Tuning a minibinder against a bacterial helix-turn-helix protein

The surface this minibinder covers, on a bacterial helix-turn-helix domain-containing protein, is long, mostly helical and largely hydrophobic. It runs from a cluster of leucines and isoleucines out along the target's C-terminal helical stretch, with polar and charged side chains scattered along the way. The 83-residue binder meets it with helix 1, helix 2 and the adjoining loops.

Target sequence: MVNKKYITIPELAKLLGVSRIAIYKRVKKGQIPATKIGRTYVITDQTITDILGKELTRTGKERIDAAVRKTVQEYGEVLKQLAKG

Starting binder: SEMEEHGKHILSAVETLIAFLEDMDKKGVVPEKLVKHVEALLEQLFMLLSFLPLSKKLKRRIERRKRKAKRMIRKVRKKLAAQ

Predicted starting complex, target first:
Amino acid sequence: MVNKKYITIPELAKLLGVSRIAIYKRVKKGQIPATKIGRTYVITDQTITDILGKELTRTGKERIDAAVRKTVQEYGEVLKQLAKG
Amino acid sequence: SEMEEHGKHILSAVETLIAFLEDMDKKGVVPEKLVKHVEALLEQLFMLLSFLPLSKKLKRRIERRKRKAKRMIRKVRKKLAAQ
């Protein structure tokens, strides 16, 4: 099946660029709707879409831009070191 | 829409990272830790895009960029392995 309808807490943490503990706390507080299947919490596609709609207006965009800038800056430093020999 | 604009923003970040990989490949300067960071970041960004309700036109562009990113990662990893 190619249509993914659920993700786990580690996957959501990776998606949002935050700690697993931060996601877990939000789930336990009822701030992120999740279903427990066995020992694992799963989050539906609809919940993910709702979260992204809120996150990408401010904090999410800033995190993405910062990560790209950091990557470009680190490579520039490598190039500078090579130019010095 | 707001989601379409978010998708375009994320795809622009993807395009910047792809251009970055192209520069690594061209210059032959392939720092291993940075390659791993770029791979992880691209995986995160494509995962984000997969959950947004985007137009078919934008989704097709995303798939083209995903294929290009895979090709560039392969090229860069080949050079890394030869170091």

All structures and binding outcomes here are a computer model's predictions, not measurements. Each mutant is made from the best design so far, called the incumbent, and is compared with it.

The first mutant carries M47F, on helix 2, where the methionine rests against the target's L15. The change is expected to reduce affinity. The model cannot place this mutant on the target with confidence, so there are no new contacts to read. One possibility is that a rigid ring fits less easily beside L15 than a flexible chain does.

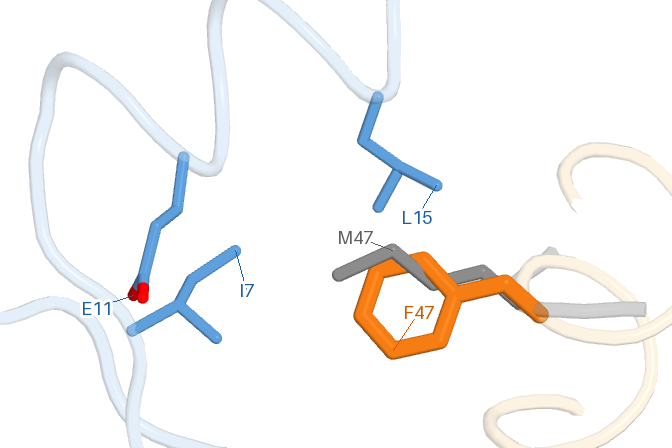
M47F near target I7, E11 and L15, with the old side chain in gray, the new one in orange and target residues in blue. In every panel, a dashed line is a polar contact in that particular model; the text counts only contacts that most of the models share.

E43W/L48V/P53H alters helix 2 and the loop after it. Binder E43 forms a salt bridge with target K14, L48 lies against target L15 and L52, and P53 touches target T49. This mutant scores below the starting design. Its bound arrangement is also uncertain. Removing a charge pair and shortening a hydrophobic side chain could both hurt, but the changes cannot be judged separately.

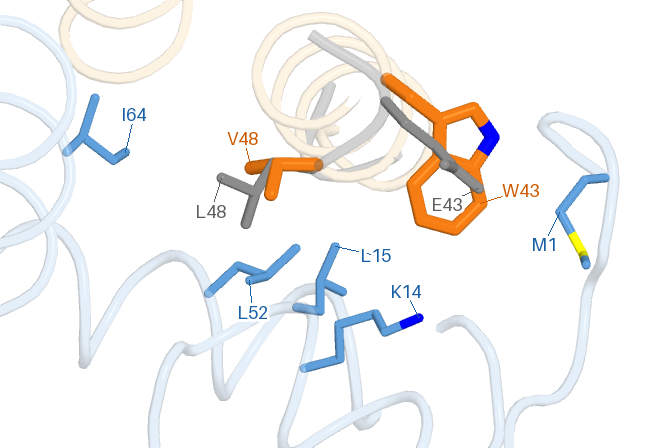
L48V and E43W, with target K14, L15, L52 and I64.

H37R replaces a helix 2 histidine that has no consistent contact with the target. Predicted binding is much stronger, and the mutant becomes the incumbent. The arginine lies along target T71 and forms a salt bridge with target E74, although binder L41 loses touch with target V68. Arginine is longer than histidine and reliably positive, which probably lets it reach and pair with an acid that histidine leaves unmatched.

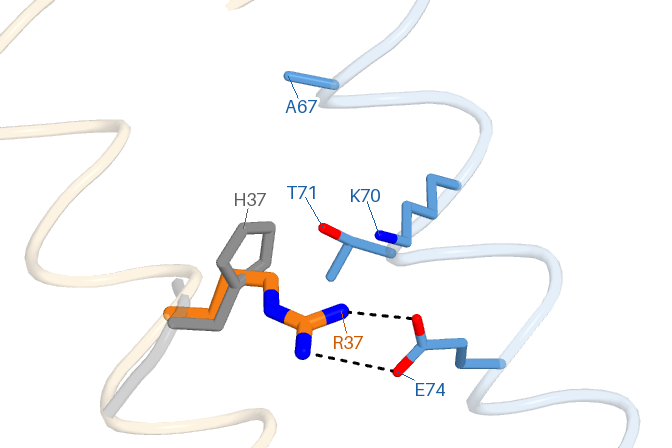
H37R, with target A67, K70, T71 and E74.

On helix 1, H6Q changes a histidine that sits against target L56 and K61 and hydrogen bonds to target T57 and K61. The mutant scores below the incumbent. Glutamine keeps only the L56 contact, and binder E2 also loses its hydrogen bond to T57. Although an amide can donate and accept hydrogen bonds, it apparently does not reproduce the geometry of the histidine ring.

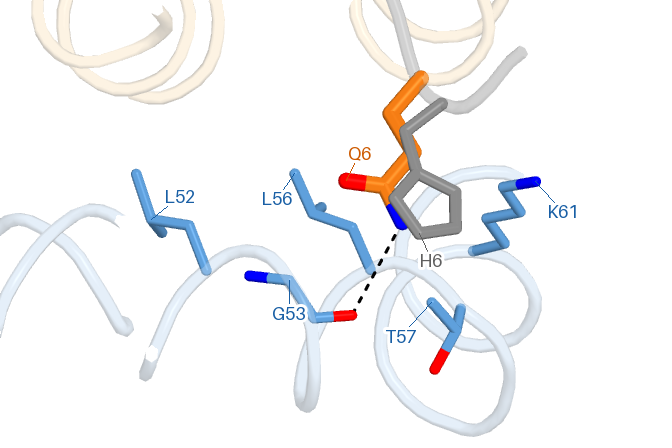
H6Q among target G53, L56, T57 and K61.

L45Y puts an aromatic ring on helix 2, where leucine touches target I64. This is expected to enhance affinity, and Y45 is carried forward with R37. Tyrosine still meets I64. Elsewhere, binder H6 gains a hydrogen bond to the backbone of target G53, while binder F51 loses its backbone hydrogen bond to target T49. The broader side chain may cover I64 better or subtly reseat the binder, but the contacts do not settle the reason.

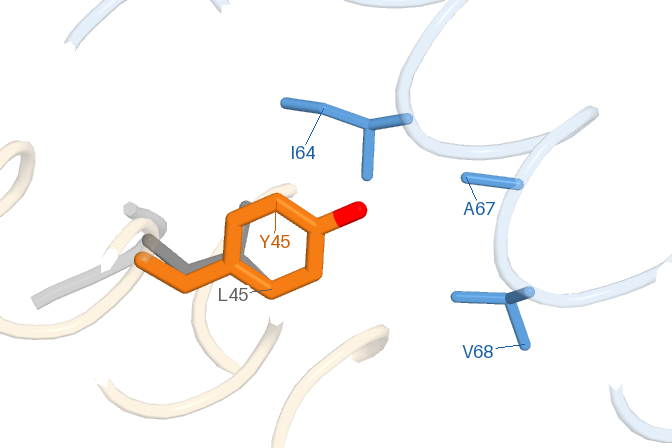
L45Y beside target I64, A67 and V68.

H6L changes the helix 1 histidine, which now touches target L56 and T57 and hydrogen bonds to T57 and the G53 backbone. Predicted binding is weaker. Leucine contacts only target K61. Binder E2 loses its bond to T57, and binder I10 and F51 part from target L56 and L52, respectively. A hydrocarbon side chain cannot supply the hydrogen bonds that seem to hold this region in place.

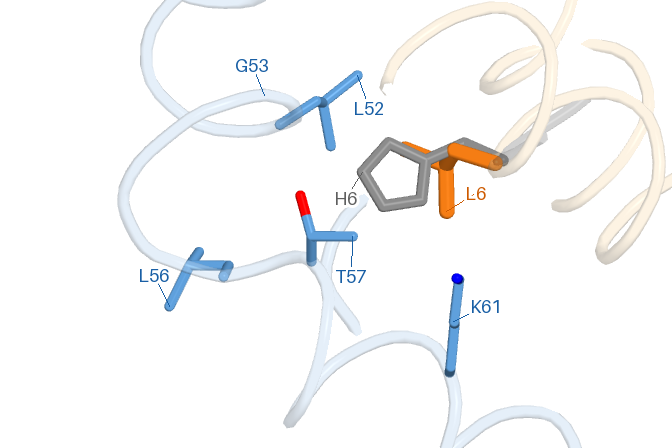
H6L, with target G53, L56, T57 and K61.

T16W swaps a small helix 1 residue, in contact with target V68, for the largest amino acid. The mutant scores below the incumbent. Tryptophan touches the same valine and finds no new partner, so the contacts leave the result unexplained. Its bulk may simply be awkward to accommodate.

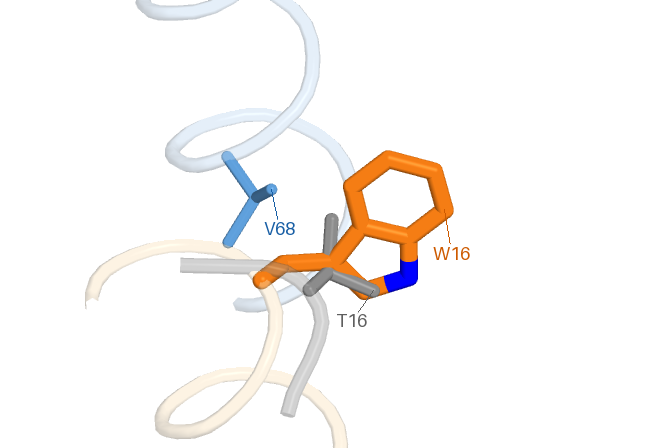
T16W next to target V68.

Further along helix 1, D23V replaces an aspartate that only grazes target Y75. A reduction in affinity is expected. Valine is just as marginal a partner for Y75, and the distant bond from binder H6 to the target's G53 backbone disappears. No clear local cause emerges, though a polar group may be better suited to this fringe of the interface.

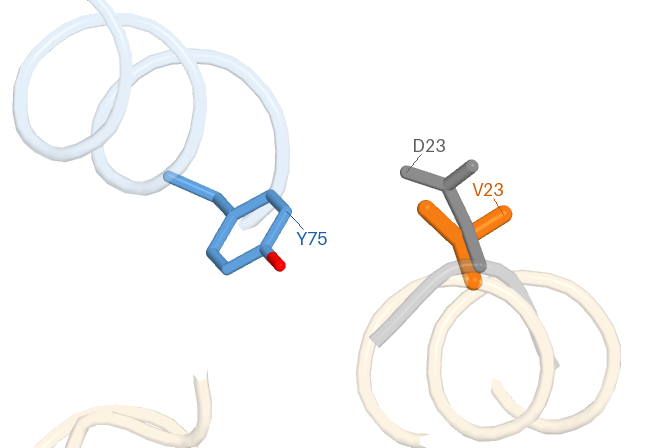
D23V next to target Y75.

H9S shortens a helix 1 residue that leans on target K61 and hydrogen bonds to target D65. Predicted binding is weaker than the incumbent's. Serine scarcely reaches K61 and makes no bond to D65. Being polar is probably not enough here, since the side chain must also span the gap to its partner.

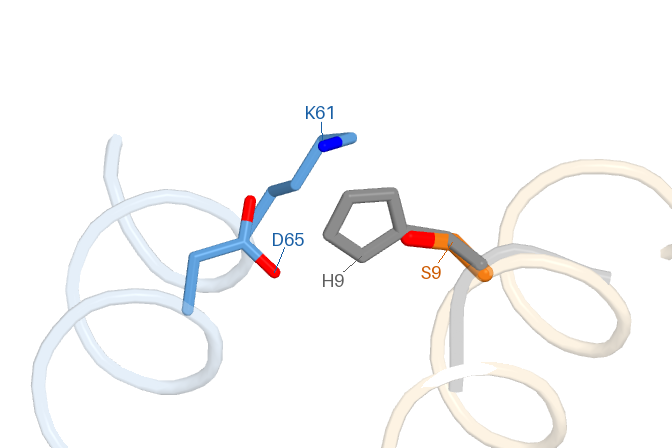
H9S, with target K61 and D65.

F20L/L48M/F51Y changes both helices. On helix 1, F20 lies against target T71, V72 and Y75. On helix 2, L48 touches target L15 and L52, and F51 touches those residues and target I48. The combination scores above the incumbent and takes its place.

Binder L20 keeps the partners phenylalanine had, and M48 extends its reach to target I64. Y51 gives up target L52 but regains the backbone hydrogen bond to target T49, while binder M3 and P53 lose contact with that threonine. Methionine's long, flexible chain plausibly helps fill the hydrophobic cluster, but no single change can take the credit.

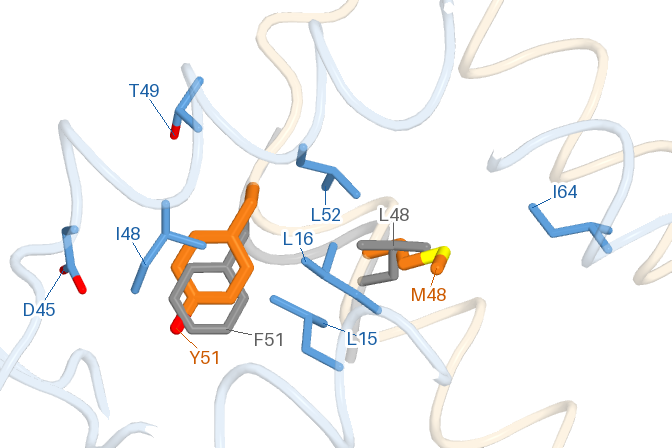
F51Y and L48M, with target L15, I48, T49, L52 and I64.

In L20Q/Q44T/M48V, the residues replaced are L20, against target T71, V72 and Y75; Q44, which touches target L15 and hydrogen bonds to its backbone; and M48, among target L15, L52 and I64. Predicted binding is much weaker. Glutamine at 20 loses T71, threonine loses the backbone bond, and valine loses I64, which binder I10 now touches. A polar group on a hydrophobic patch and shorter side chains on helix 2 are all plausible costs, in unknown proportions.

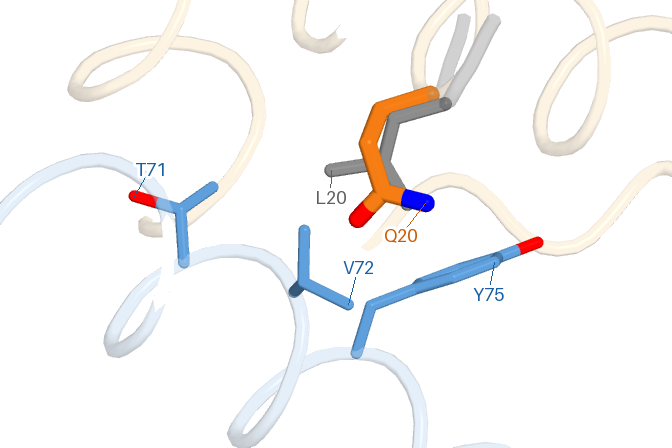
L20Q, with target T71, V72 and Y75.

H6F exchanges one ring for another at the histidine that contacts target L56 and bonds to target G53 and T57. The mutant scores far below the incumbent. Phenylalanine lies against target L56, K61 and I64, but the histidine's hydrogen bonds are gone, as are the links from binder E2 to T57 and binder I10 to L56. Binder Y51 trades its bond to target T49 for contact with target L52. Together with H6Q and H6L, this suggests that the site favors histidine's combination of ring shape and polar atoms.

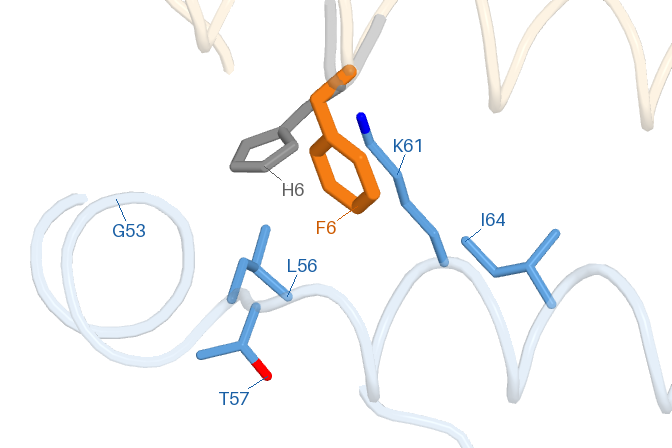
H6F among target G53, L56, T57, K61 and I64.

M48F is a single change to the helix 2 methionine that meets target L15, L52 and I64. It is expected to reduce affinity sharply. The ring keeps L15 and L52 but misses I64. Leucine also misses I64 in earlier incumbents, so that loss may be only part of the story. A wide, rigid ring probably fits this space poorly, whereas methionine can bend into it.

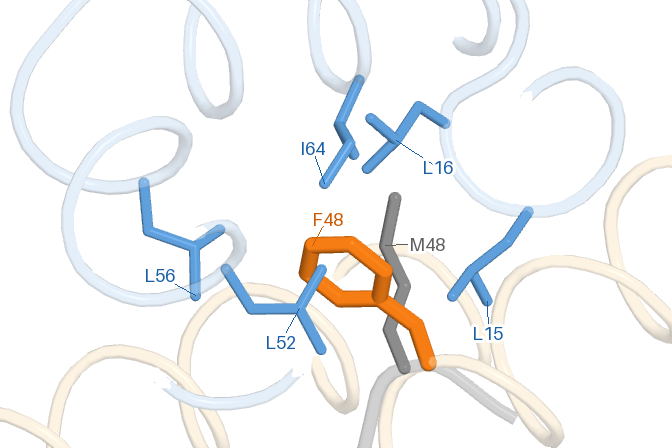
M48F, with target L15, L16, L52, L56 and I64.

H9L/D23W/V29W spans helix 1 and the following loop. Binder H9 touches target K61 and bonds to D65, D23 now touches and hydrogen bonds to target Y75, and V29 rests on target L79 and L82. Predicted binding is far weaker. L9 contacts target K61 and I64 without the D65 bond, W23 moves to target L79 and A83, and W29 adds target V78. Meanwhile binder L17 loses target V68, and L20 loses target T71 and Y75. The tryptophans may lever helix 1 away, though the lost hydrogen bonds could matter as much.

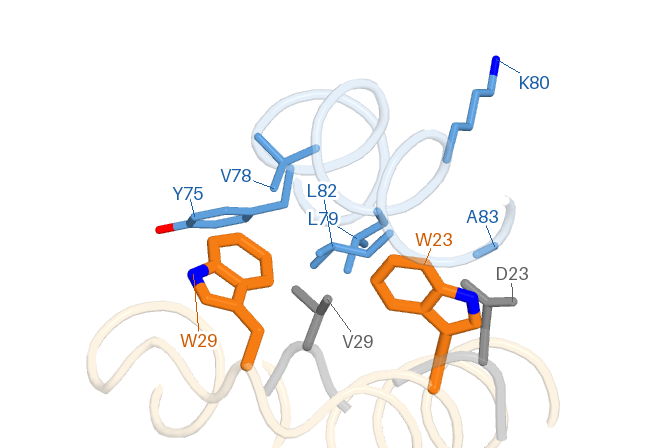
V29W and D23W, with target Y75, V78, L79, L82 and A83.

I10M replaces a branched helix 1 side chain that sits against target L56. The mutant scores far below the incumbent. Methionine still touches L56, and binder Y51 gains contact with target D45 and L52, but binder H6 loses both its contact and its hydrogen bond with target T57. Isoleucine may therefore help position the histidine one helical turn away.

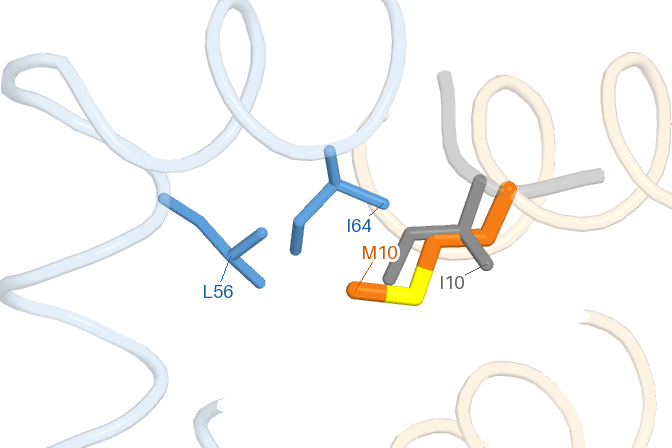
I10M beside target L56 and I64.

M3I/L20I/D23A lies wholly on helix 1, where M3 touches target G53, L20 meets target T71, V72 and Y75, and D23 bonds to that tyrosine. The changes are expected to reduce affinity. I20 keeps the same partners, but I3 only brushes target G53 and L56, and A23 hardly reaches Y75. Binder E2 and H6 lose their bonds to target T57, and I10 leaves L56. A backbone bond from binder V29 to Y75 and a contact from binder Y51 to target D45 appear, but seemingly do not offset the loosening at the start of the helix.

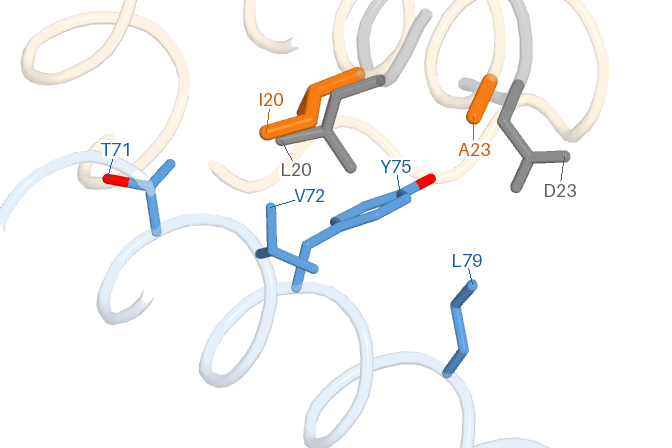
L20I and D23A, with target T71, V72, Y75 and L79.

P31D changes the loop proline that lies against target Y75 and V78. Predicted binding is essentially unchanged, and the incumbent stays. Aspartate has no lasting contact with the target, and binder L17, K27 and L34 lose target V68, L79 and E74, respectively. The contacts do not explain why so little is lost, a reminder that a visible contact need not be an important one.

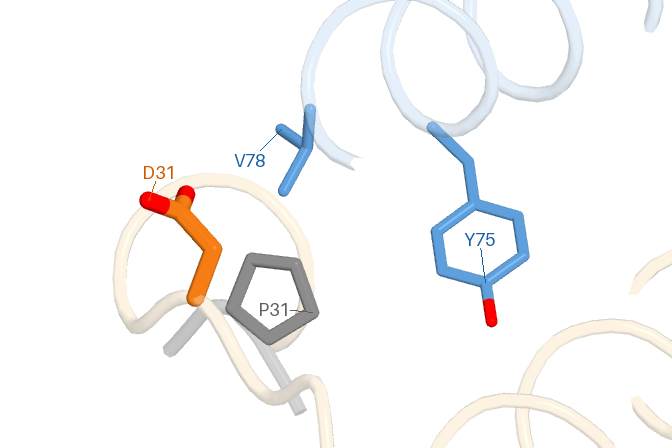
P31D, with target Y75 and V78.

The best design of the series is F20L/H37R/L45Y/L48M/F51Y. Its interface is modelled with confidence, and its predicted binding is much stronger than that of the starting binder.

Final binder: SEMEEHGKHILSAVETLIALLEDMDKKGVVPEKLVKRVEALLEQYFMMLSYLPLSKKLKRRIERRKRKAKRMIRKVRKKLAAQ

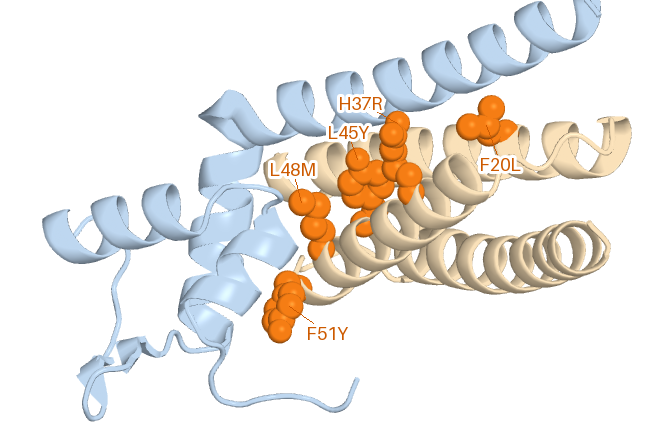
The whole final complex, with the target in pale blue, the binder in pale orange and side chains that differ from the start as orange spheres.

Against this target, the predictions favor a hydrophobic face held in register by well-placed polar side chains. The clearest single gain comes from arginine at binder position 37, paired with target E74. Histidine at 6 is preferred to glutamine, leucine and phenylalanine, probably because it bonds to the target's G53 and T57 with support from isoleucine at 10. Position 9 favors a hydrogen-bonding side chain long enough to reach target D65, and position 23 favors aspartate over valine beside target Y75.

On the hydrophobic face, the predictions favor tyrosine at binder position 45 against target I64 and, as a set, leucine at 20, methionine at 48 and tyrosine at 51. Position 31 tolerates aspartate without benefit. They disfavor tryptophan at 16, phenylalanine at 47 or 48, and changes that break the hydrogen bonds to target T57, even when new hydrophobic contacts come in exchange.